# Mutating an antibody Fv against a glucose-subfamily PTS IIA component

The target is the IIA component of a glucose-subfamily phosphotransferase system (PTS) from Bacillota.

Target sequence: MFGFGKKEKEIYAPVDGELIQINQVNDPVFSTKAMGEGFAIDPSNGKIFSPIKGTVTSIFPTKHAIGLVDKDGLEVLIHIGIDTVELAGEGFELLVAEGAKVKPSTPLVKVDLDYLAEKGKEATTMIVFPNLKEKKLSIHPGVVEAAATIGTLE

Starting Fv (each chain is numbered sequentially; H: and L: mark heavy and light residues, and target residues have no prefix): VH: QVQLVQSGAEVKKPGASVKVSCRASGYTAQFSGDSWVRQAPGQGLEWMGWINHRSGETDYSQKLQGRVTMTTDTSTNTVYMELRTLQSDDTAVYYCARLEYSESRLRKSFYSDVWGQGTTVTVSS VL: DVVMTQSPLSLPVTLGQPASISCRSSQSRNSKRGDGLLNWFQQGPGQSPRRLIYKLSKRDSGVPDRFSGSGSGTDFTLKISRVEAEDVGVYYCMQVIEGKGTFGGGTKVEIK

This is the structural model for those sequences.
Amino acid sequence: MFGFGKKEKEIYAPVDGELIQINQVNDPVFSTKAMGEGFAIDPSNGKIFSPIKGTVTSIFPTKHAIGLVDKDGLEVLIHIGIDTVELAGEGFELLVAEGAKVKPSTPLVKVDLDYLAEKGKEATTMIVFPNLKEKKLSIHPGVVEAAATIGTLE
Amino acid sequence: QVQLVQSGAEVKKPGASVKVSCRASGYTAQFSGDSWVRQAPGQGLEWMGWINHRSGETDYSQKLQGRVTMTTDTSTNTVYMELRTLQSDDTAVYYCARLEYSESRLRKSFYSDVWGQGTTVTVSS
Amino acid sequence: DVVMTQSPLSLPVTLGQPASISCRSSQSRNSKRGDGLLNWFQQGPGQSPRRLIYKLSKRDSGVPDRFSGSGSGTDFTLKISRVEAEDVGVYYCMQVIEGKGTFGGGTKVEIK
């Protein structure tokens, strides 16, 4: 018997906002999927949660990007904003450290959305899967709330 | 600076296929994507498609969908573009171009757009 | 399909004078995501293309500040504030929409 006990992974919204397809992101590195398949959210607030249950594997020195891995080796990169590496860490407050275990209710970083806007940075937050291979991401654009299920990997 | 070296000129008959290679020297970027662009004699640039260097995922122009295949060989740092069922209007110079993105340099992001020298493909009977 | 229309097709200019090249995208409505994916390329005689402007208005490395890009929606402009002899060549806009690129038809810049 097939179909039951399928190993679909649930993916959760990391932040409140409007979920969009990755190919609609206003940055060619993301929109052409050079960083992998994924999705993005235009955030309505600045509290970023984990999109998966897993472990923090890396935090960029500039705090705008966080790498995660789940128990099965699925890699996830959270990239907060467009060109936000140029802020050199300003506007970001880390809430976790490398090695931390996380779940969808775990806050990772606080982002000062007003500061990003003042510096002319879009706050669009990308979630990408660099090692997705043949798995297929299923997500639905629209208004989402943090920690809600927003899609699956099959 | 990263350099892209393409395979040499090709002469093909209608109906044949051509496979052009593009090899990067000094590749170290965290993220990269490769575009292929062609230019028929006396004409403008035509985007053919894009390939993610790490995953091999592709996106092709609608015009060429079904005739073009792009692949990557990460062990040799090489991308291939194959165009099938060649017609005389496929005669062009074929360019590879690489967009590299890295945040490995603290507090800076780099977008690097590098072009190969071009490969002339002539389709004649 | 997206079509990018450039004007003029040919632009003879006097050294030291400004030049302006227009690019219009057929993707005409509701594209709040397209402006930062507009690029400008330059191709000198016998040369491979090179990128001048990416993300609408950002100059690539080594590009002189006499080049500027602007625009919004479907209408984009490349300006050269003072044309120099080395600026001779063909200029192409290119927009990425939903991961696919489209070049304009080109504008040939020549010195009078």
């Amino acid at each position: 018997m097939f179909g039951f006990g399928k190993k679909e992974k649930e993916i959760y919204a990391p932040v409140d906002g409007e979920l969009i397809q990755i190919n609609q992101v206003n940055d060619p590195v993301f929109s052409t999927k050079a960083m992998g398949e994924g999705f993005a959210i235009d955030p309505s607030n600045g509290k970023i949660f984990s999109p998966i249950k897993g472990t923090v594997t890396s935090i960029f020195p500039t705090k705008h990007a966080i790498g995660l891995v789940d128990k099965d080796g699925l890699e996830v990169l959270i990239h907060i904003g467009i060109d936000t590496v140029e802020l050199a860490g300003e506007g970001f407050e880390l809430l976790v450290a490398e090695g931390a275990k996380v779940k969808p209710s775990t806050p990772l970083v606080k982002v000062d959305l007003d500061y990003l806007a003042e510096k002319g940075k879009e706050a669009t937050t990308m979630i990408v899967f660099p090692n997705l291979k043949e798995k297929k991401l299923s997500i639905h654009p629209g208004v989402v709330e943090a920690a809600a299920t927003i899609g699956t990997l099959e | 600076q990263v350099q892209l070296v393409q395979s040499g000129a090709e002469v093909k008959k209608p109906g044949a296929s051509v496979k052009v290679s593009c090899r990067a020297s000094g590749y170290t970027a965290q993220f990269s994507g490769d575009s292929w662009v062609r230019q028929a004699p006396g004409q403008g640039l035509e985007w053919m498609g894009w390939i993610n260097h790490r995953s091999g995922e592709t996106d092709y122009s609608q015009k060429l969908q079904g005739r073009v295949t792009m692949t990557t060989d990460t062990s040799t740092n090489t991308v291939y573009m194959e165009l099938r069922t060649l017609q005389s209007d496929d005669t062009a110079v074929y360019y590879c171009a690489r967009l590299e993105y890295s945040e490995s340099r603290l507090r800076k992001s780099f977008y690097s757009d590098v072009w190969g020298q071009g490969t002339t493909v002539t389709v004649s009977s | 399909d997206v079509v990018m229309t450039q004007s003029p097709l040919s632009l003879p200019v006097t050294l030291g004078q400004p030049a302006s090249i227009s690019c219009r995208s057929s993707q005409s409505r509701n594209s709040k995501r397209g402006d930062g994916l507009l690029n400008w390329f330059q191709q000198g005689p016998g040369q491979s293309p090179r990128r001048l402007i990416y993300k609408l208005s950002k100059r690539d490395s080594g590009v002189p500040d006499r080049f500027s890009g602007s625009g919004s929606g479907t209408d984009f402009t490349l300006k050269i504030s003072r044309v120099e002899a080395e600026d001779v060549g063909v200029y192409y806009c290119m927009q990425v929409i939903e991961g696919k690129g489209t070049f304009g038809g080109g504008t040939k810049v020549e010195i009078k």

All structures and effects on binding described here are computational predictions, not measurements.

## 1. H:Arg107Gly

H:Arg107, in CDR-H3, only grazes Val85. Replacing it with glycine is predicted to stabilize the complex greatly, and this variant becomes the working design.

The glycine lies lightly against Thr62, Val85 and Glu86. Elsewhere, L:Arg33 gains a hydrogen bond to the Gln24 backbone, while H:Leu106 leaves Pro61. These changes hardly explain so large an effect, but removing a bulky side chain and freeing the backbone may let the loop settle better.

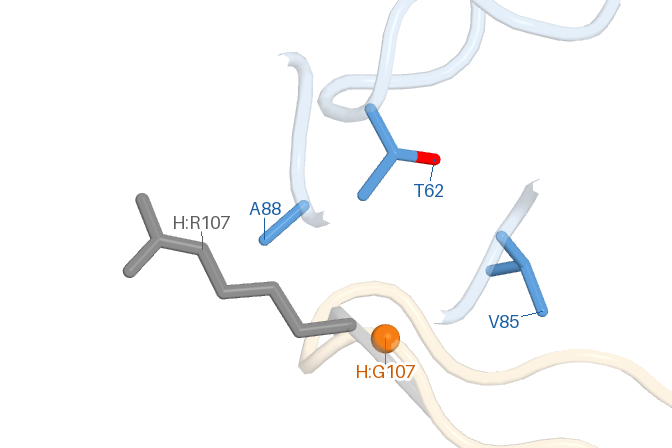
H:Arg107Gly near Thr62, Val85 and Ala88, with the old side chain in gray, the new residue in orange and target residues in blue. These views use one predicted model apiece and draw its polar contacts as dashes; the description keeps to bonds found in a majority of the models.

## 2. H:Gly33Arg and H:Tyr101Ser

H:Gly33 in CDR-H1 brushes Ala34, and H:Tyr101 in CDR-H3 rests against Val29 and Met35. The variant ranks far lower and is dropped.

The model finds no reliable binding arrangement. Arginine may crowd the target loop, and serine is too small to cover the hydrophobic pair. Either could be responsible.

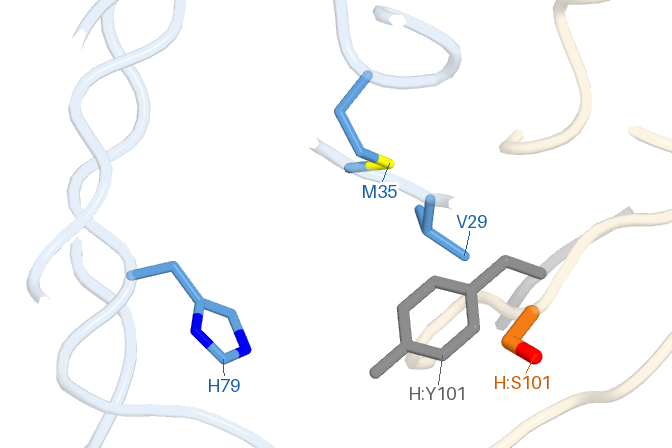
H:Tyr101Ser with Val29, Met35 and His79.

## 3. H:Phe31Leu and L:Gly36Thr

The ring of H:Phe31 in CDR-H1 lies on Met35, while L:Gly36 in CDR-L1 hydrogen-bonds to Asn26 through its backbone. Together, the mutations are predicted to diminish binding sharply, so neither is kept.

There is no trustworthy structure to inspect. Leucine lacks the flat aromatic face that suits methionine, and a branched threonine may distort a backbone shape that glycine adopts easily.

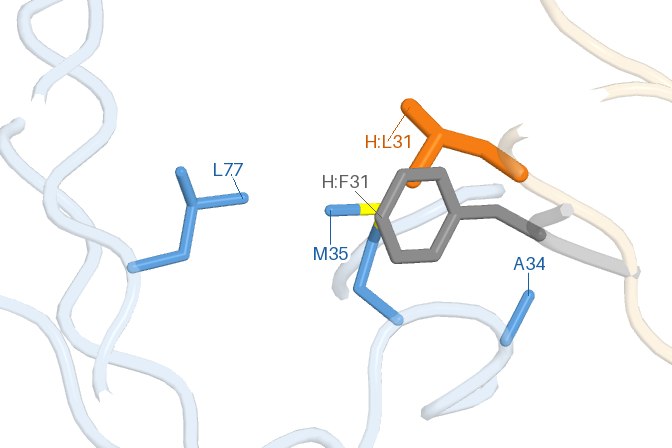
H:Phe31Leu with Ala34, Met35 and Leu77.

## 4. H:Phe31Tyr and H:Ser55Thr

H:Phe31, the partner of Met35, changes along with H:Ser55, a CDR-H2 residue with no consistent target contact. This pair is predicted to boost binding, and both mutations enter the working design.

Tyrosine keeps the Met35 contact and also reaches Leu77 on a target strand. Threonine just skims Pro130, Leu132 and Lys133. Slightly fuller packing at either site could account for the gain.

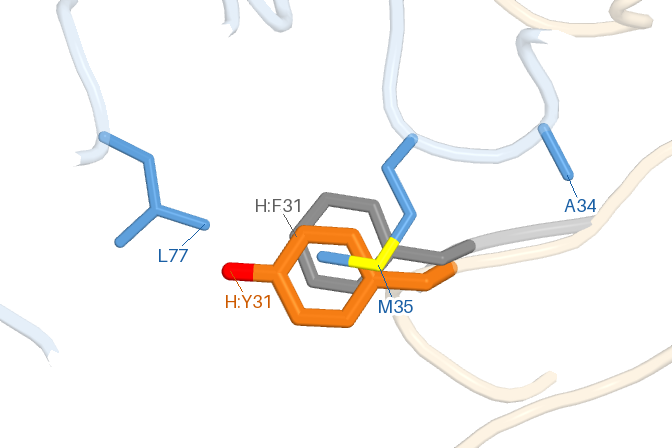
H:Phe31Tyr with Ala34, Met35 and Leu77.

## 5. H:Asn52Tyr and H:Ser109Gly

H:Asn52 in CDR-H2 hydrogen-bonds to the backbone of Lys33 and Ala34, and H:Ser109 in CDR-H3 to Glu86. The variant falls far below the working design and is discarded.

It cannot be placed on the target with confidence. Tyrosine probably cannot reproduce the close bonds of a compact amide, and glycine has no hydroxyl to offer Glu86, so two polar anchors may be lost at once.

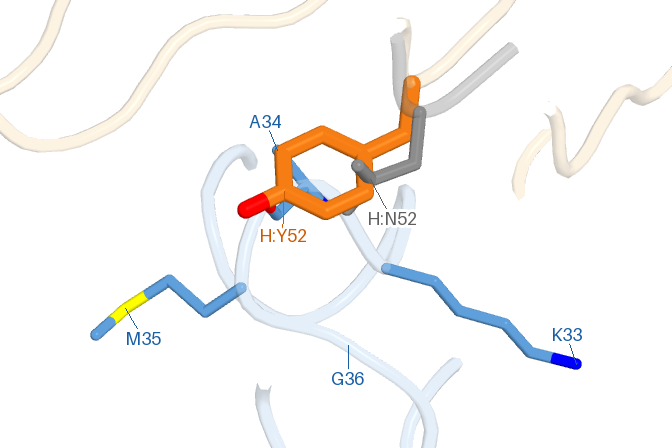
H:Asn52Tyr with Lys33, Ala34, Met35 and Gly36.

## 6. H:Tyr31Phe and H:Thr55Trp

H:Tyr31 contacts Met35 and Leu77, whereas H:Thr55 sits loosely by Pro130, Leu132 and Lys133. These mutations are predicted to destabilize the complex, and the working design stands.

Tryptophan lies against Pro130, Asn131 and Lys133 and bonds to the Pro130 backbone, and the L:Leu37 backbone gains a bond to Asn26. However, phenylalanine no longer reaches Leu77, and H:Glu57 loses its salt bridge to Lys33. The added contacts apparently fail to offset the losses or the cost of fitting a large ring.

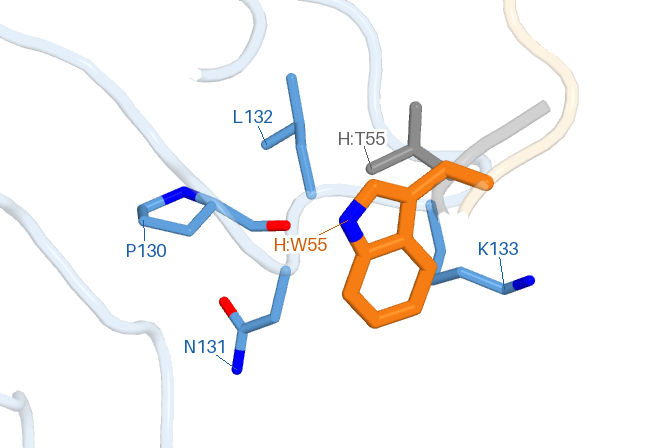
H:Thr55Trp with Pro130, Asn131, Leu132 and Lys133.

## 7. H:Tyr101Leu and L:Leu37Gln

H:Tyr101 covers Val29 and Met35, and L:Leu37 in CDR-L1 nestles against Asn26, Asp27 and Pro28. Predicted binding drops steeply, and both original residues stay.

No dependable model of the complex emerges. Leucine is hydrophobic but may be too short to replace the ring, while glutamine brings a polar group toward the nonpolar Pro28. Their effects cannot be separated.

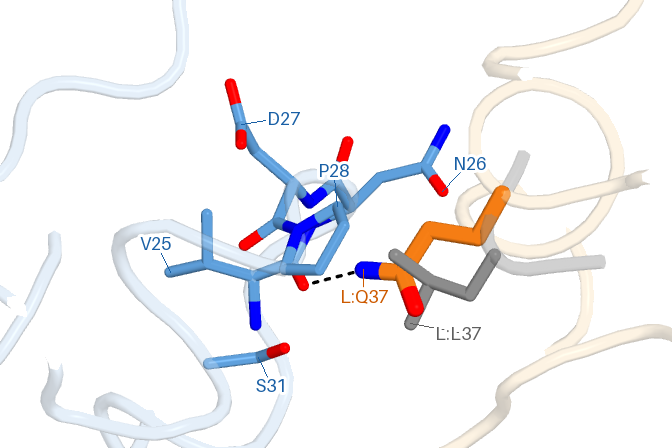
L:Leu37Gln with Val25, Asn26, Asp27, Pro28 and Ser31.

## 8. H:Arg54Lys and H:Ser109Asp

H:Arg54 in CDR-H2 makes only glancing contact with Lys133, and H:Ser109 hydrogen-bonds to Glu86. The variant ranks lower and is set aside.

Lysine remains as peripheral as the arginine was. Aspartate touches Val85 but trades the hydrogen bond for a negative charge near Asp83 and Glu86, making repulsion the likelier explanation.

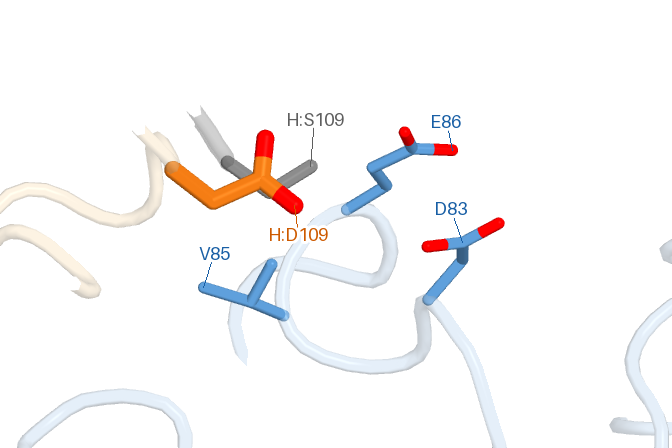
H:Ser109Asp with Asp83, Val85 and Glu86.

## 9. L:Lys32Arg and L:Lys58Arg

L:Lys32 in CDR-L1 has no lasting target partner, while L:Lys58 in CDR-L2 forms salt bridges with Asp83 and Glu86. The double mutation ranks higher and is carried forward as the working design.

L:Arg32 lies along Ile20 and Gln24, bonds to the Gln24 backbone and pairs with Asp42. L:Arg58 keeps both salt bridges, though it approaches the like-charged Lys121, and L:Asp35 gains a bond to Asn26. Arginine's broad guanidinium group can engage several partners at once. The contacts point toward position 32, but neither mutation is tested alone.

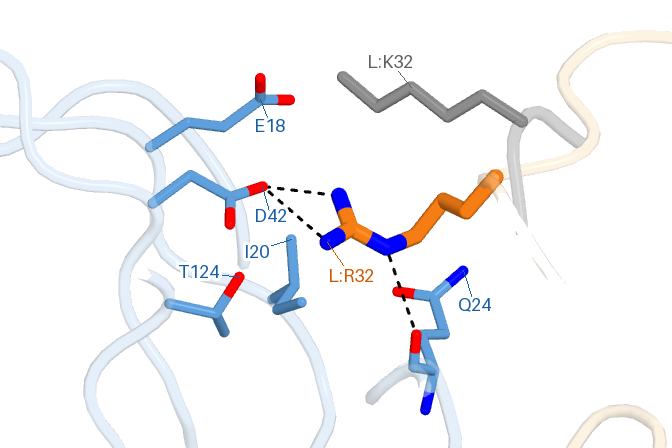
L:Lys32Arg with Glu18, Ile20, Gln24, Asp42 and Thr124.

## 10. H:Tyr111Arg and L:Glu98Asn

H:Tyr111 in CDR-H3 hydrogen-bonds to Asp27 and leans on Val29, and L:Glu98 in CDR-L3 is in faint contact with Asn23. A large destabilization of the complex is predicted, so the pair is rejected.

Arginine forms salt bridges with Asp27 and Asp83 but gives up Val29. The asparagine's backbone bonds to Asn23, and L:Lys55 presses against Asp27. Meanwhile, L:Arg32 loses its hydrogen bond to Gln24 and L:Gly36 its bond to Asn26, suggesting a looser CDR-L1.

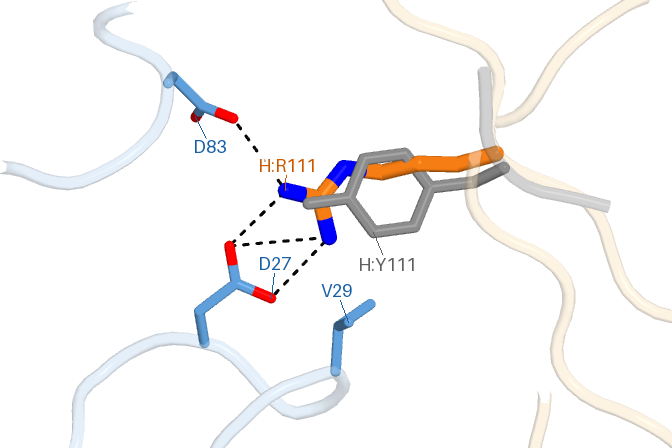
H:Tyr111Arg with Asp27, Val29 and Asp83.

## 11. H:Tyr111Arg

Now H:Tyr111, the partner of Asp27 and Val29, is mutated alone. This is predicted to diminish binding, though less than the pair did, and tyrosine stays.

The same two salt bridges form, and the Val29 contact again disappears. L:Lys55 already pairs with both aspartates, so another positive charge may add too little to repay the lost packing. The CDR-L1 bonds survive, hinting that L:Glu98Asn deepened the previous loss.

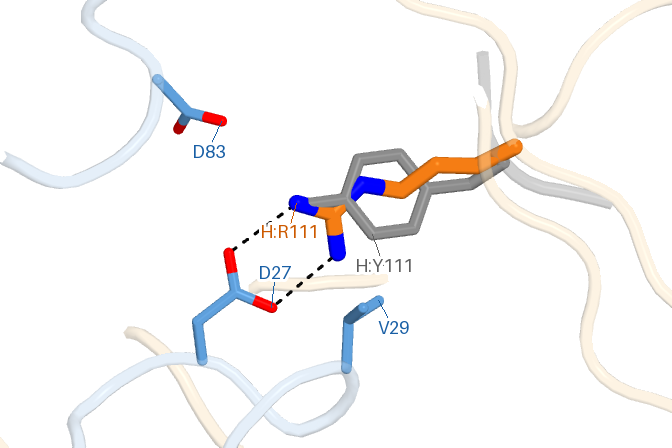
H:Tyr111Arg as a single mutation, with Asp27, Val29 and Asp83.

## 12. H:Glu57Asp

H:Glu57 in CDR-H2 forms a salt bridge with Lys33. Shortening it leaves predicted binding essentially unchanged, and the working design keeps glutamate.

Aspartate makes no persistent target contact. The bridge therefore seems to contribute little, which also weakens it as an explanation for variant 6.

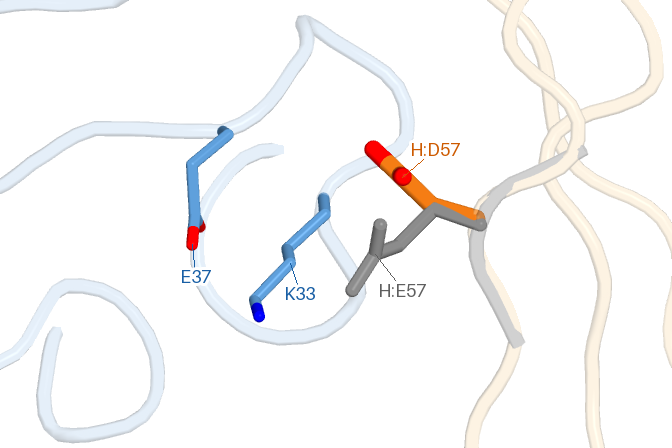
H:Glu57Asp with Lys33 and Glu37.

## 13. H:Arg54Lys

H:Arg54, which grazes Lys133, changes by itself. The variant ranks about level with the working design and is not adopted.

Lysine keeps the charge and the same marginal contact. Although the light chain has changed since variant 8, this result supports H:Ser109Asp as the main cause of that decline.

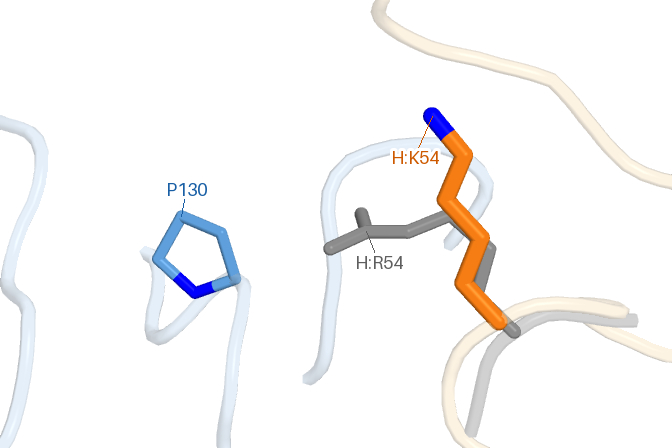
H:Arg54Lys with Pro130.

## 14. H:Gly33Thr and H:Glu57Asp

H:Gly33 lightly touches Ala34, and H:Glu57 pairs with Lys33. No appreciable change in stability is predicted, and the working design is retained.

Threonine fits against Thr32 and Ala34 and bonds to their backbones, and H:Trp50 gains contact with Lys33. Aspartate merely brushes Glu37, while H:Leu99 loses Val29. Since H:Glu57Asp alone is neutral, threonine's gains and losses may roughly cancel.

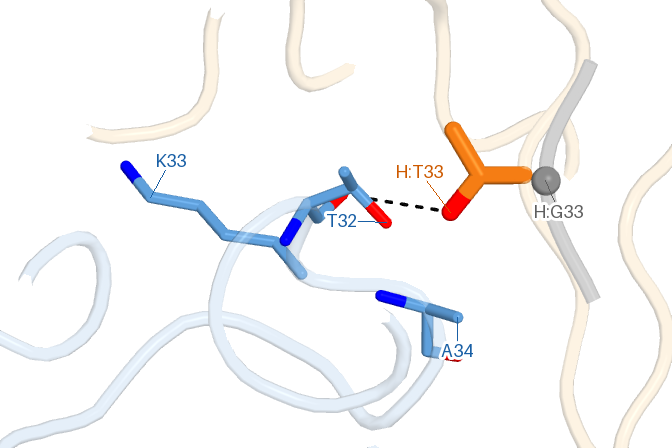
H:Gly33Thr with Thr32, Lys33 and Ala34.

## 15. H:Tyr31Phe and H:Tyr101Ser

Both tyrosines rest on Met35, and H:Tyr101 also covers Val29. The variant ranks much lower, so both remain in the working design.

Phenylalanine still contacts Met35, but serine abandons it and scarcely reaches Val29. H:Leu99 also loses Val29, and H:Glu103 stops packing against Phe60 and His64. Closer contacts from L:Lys55 to Asp27 and L:Arg58 to Asp83 do not compensate. H:Tyr101 probably supports the surrounding loop: every variant replacing it fares much worse, although each carries a second mutation.

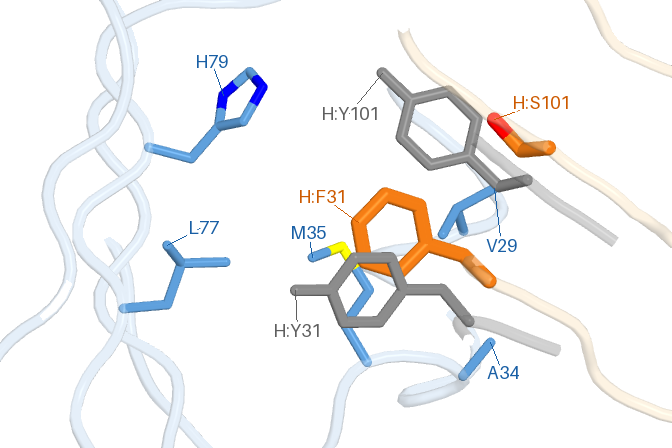
H:Tyr31Phe and H:Tyr101Ser with Val29, Ala34, Met35, Leu77 and His79.

## 16. H:Ser32Gly and H:Gly33Thr

H:Ser32 and H:Gly33, neighbors in CDR-H1, both skim Ala34. Predicted binding stays about the same, and neither mutation is kept.

The new glycine makes a backbone-to-backbone bond with Ala34, threonine sits against that residue, and H:Arg54 bonds to the Pro130 backbone. As in variant 14, H:Leu99 loses Val29, so threonine may again trade one contact for another.

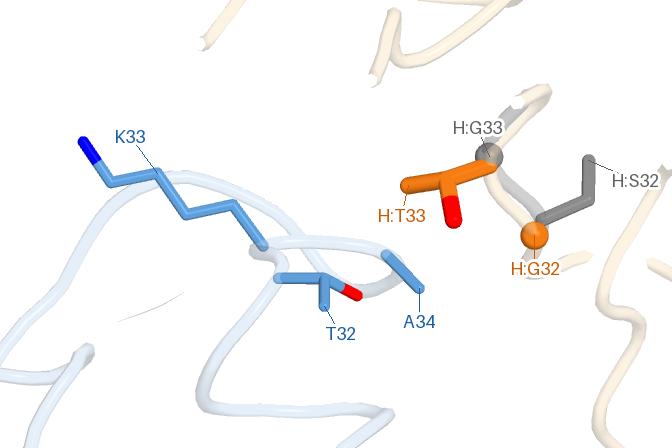
H:Ser32Gly and H:Gly33Thr with Thr32, Lys33 and Ala34.

## The resulting design

The best design is variant 9, carrying H:Phe31Tyr, H:Ser55Thr, H:Arg107Gly, L:Lys32Arg and L:Lys58Arg. It ranks far above the starting Fv, and its interface is predicted with confidence. In this model, L:Arg32 occupies the site first held by L:Arg33, which now pairs with Glu122, and H:Tyr31 retains Met35 but not the Leu77 contact.

Final sequence: VH: QVQLVQSGAEVKKPGASVKVSCRASGYTAQYSGDSWVRQAPGQGLEWMGWINHRTGETDYSQKLQGRVTMTTDTSTNTVYMELRTLQSDDTAVYYCARLEYSESRLGKSFYSDVWGQGTTVTVSS VL: DVVMTQSPLSLPVTLGQPASISCRSSQSRNSRRGDGLLNWFQQGPGQSPRRLIYKLSRRDSGVPDRFSGSGSGTDFTLKISRVEAEDVGVYYCMQVIEGKGTFGGGTKVEIK

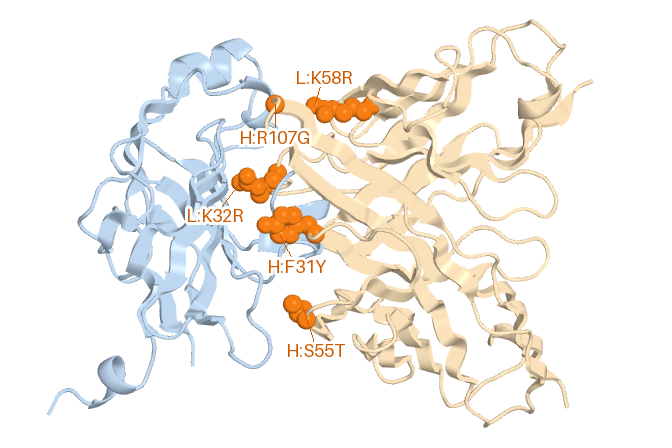
The whole final complex, with the target in pale blue, the binder in pale orange and side chains that differ from the start as orange spheres.

## What the target wants from a binder

The predictions favor hydrophobic cover over Pro28, Val29 and Met35: aromatic rings at H:31, H:101 and H:111, supported by H:Leu99 and L:Leu37. Around this patch, they favor compact hydrogen-bonding residues, with H:Asn52 at the Lys33–Ala34 backbone, H:Ser109 at Glu86 and L:Gly36 at Asn26. H:Glu103 bonds to His64 and His79, though it is never varied.

The target's acidic residues are matched by positive side chains: L:Arg32 at Asp42, L:Lys55 at Asp27 and Asp83, and L:Arg58 at Asp83 and Glu86. Glycine at H:107 gives the clearest predicted gain from a single mutation, while H:54 and H:57 tolerate conservative changes.

The predictions argue against negative charge near Asp83 and Glu86, and against exchanging the H:111 ring for extra salt bridges. With less certainty, because the mutations come in pairs, they also disfavor nonaromatic residues over Met35 and bulky ones at H:33, H:52 or H:55.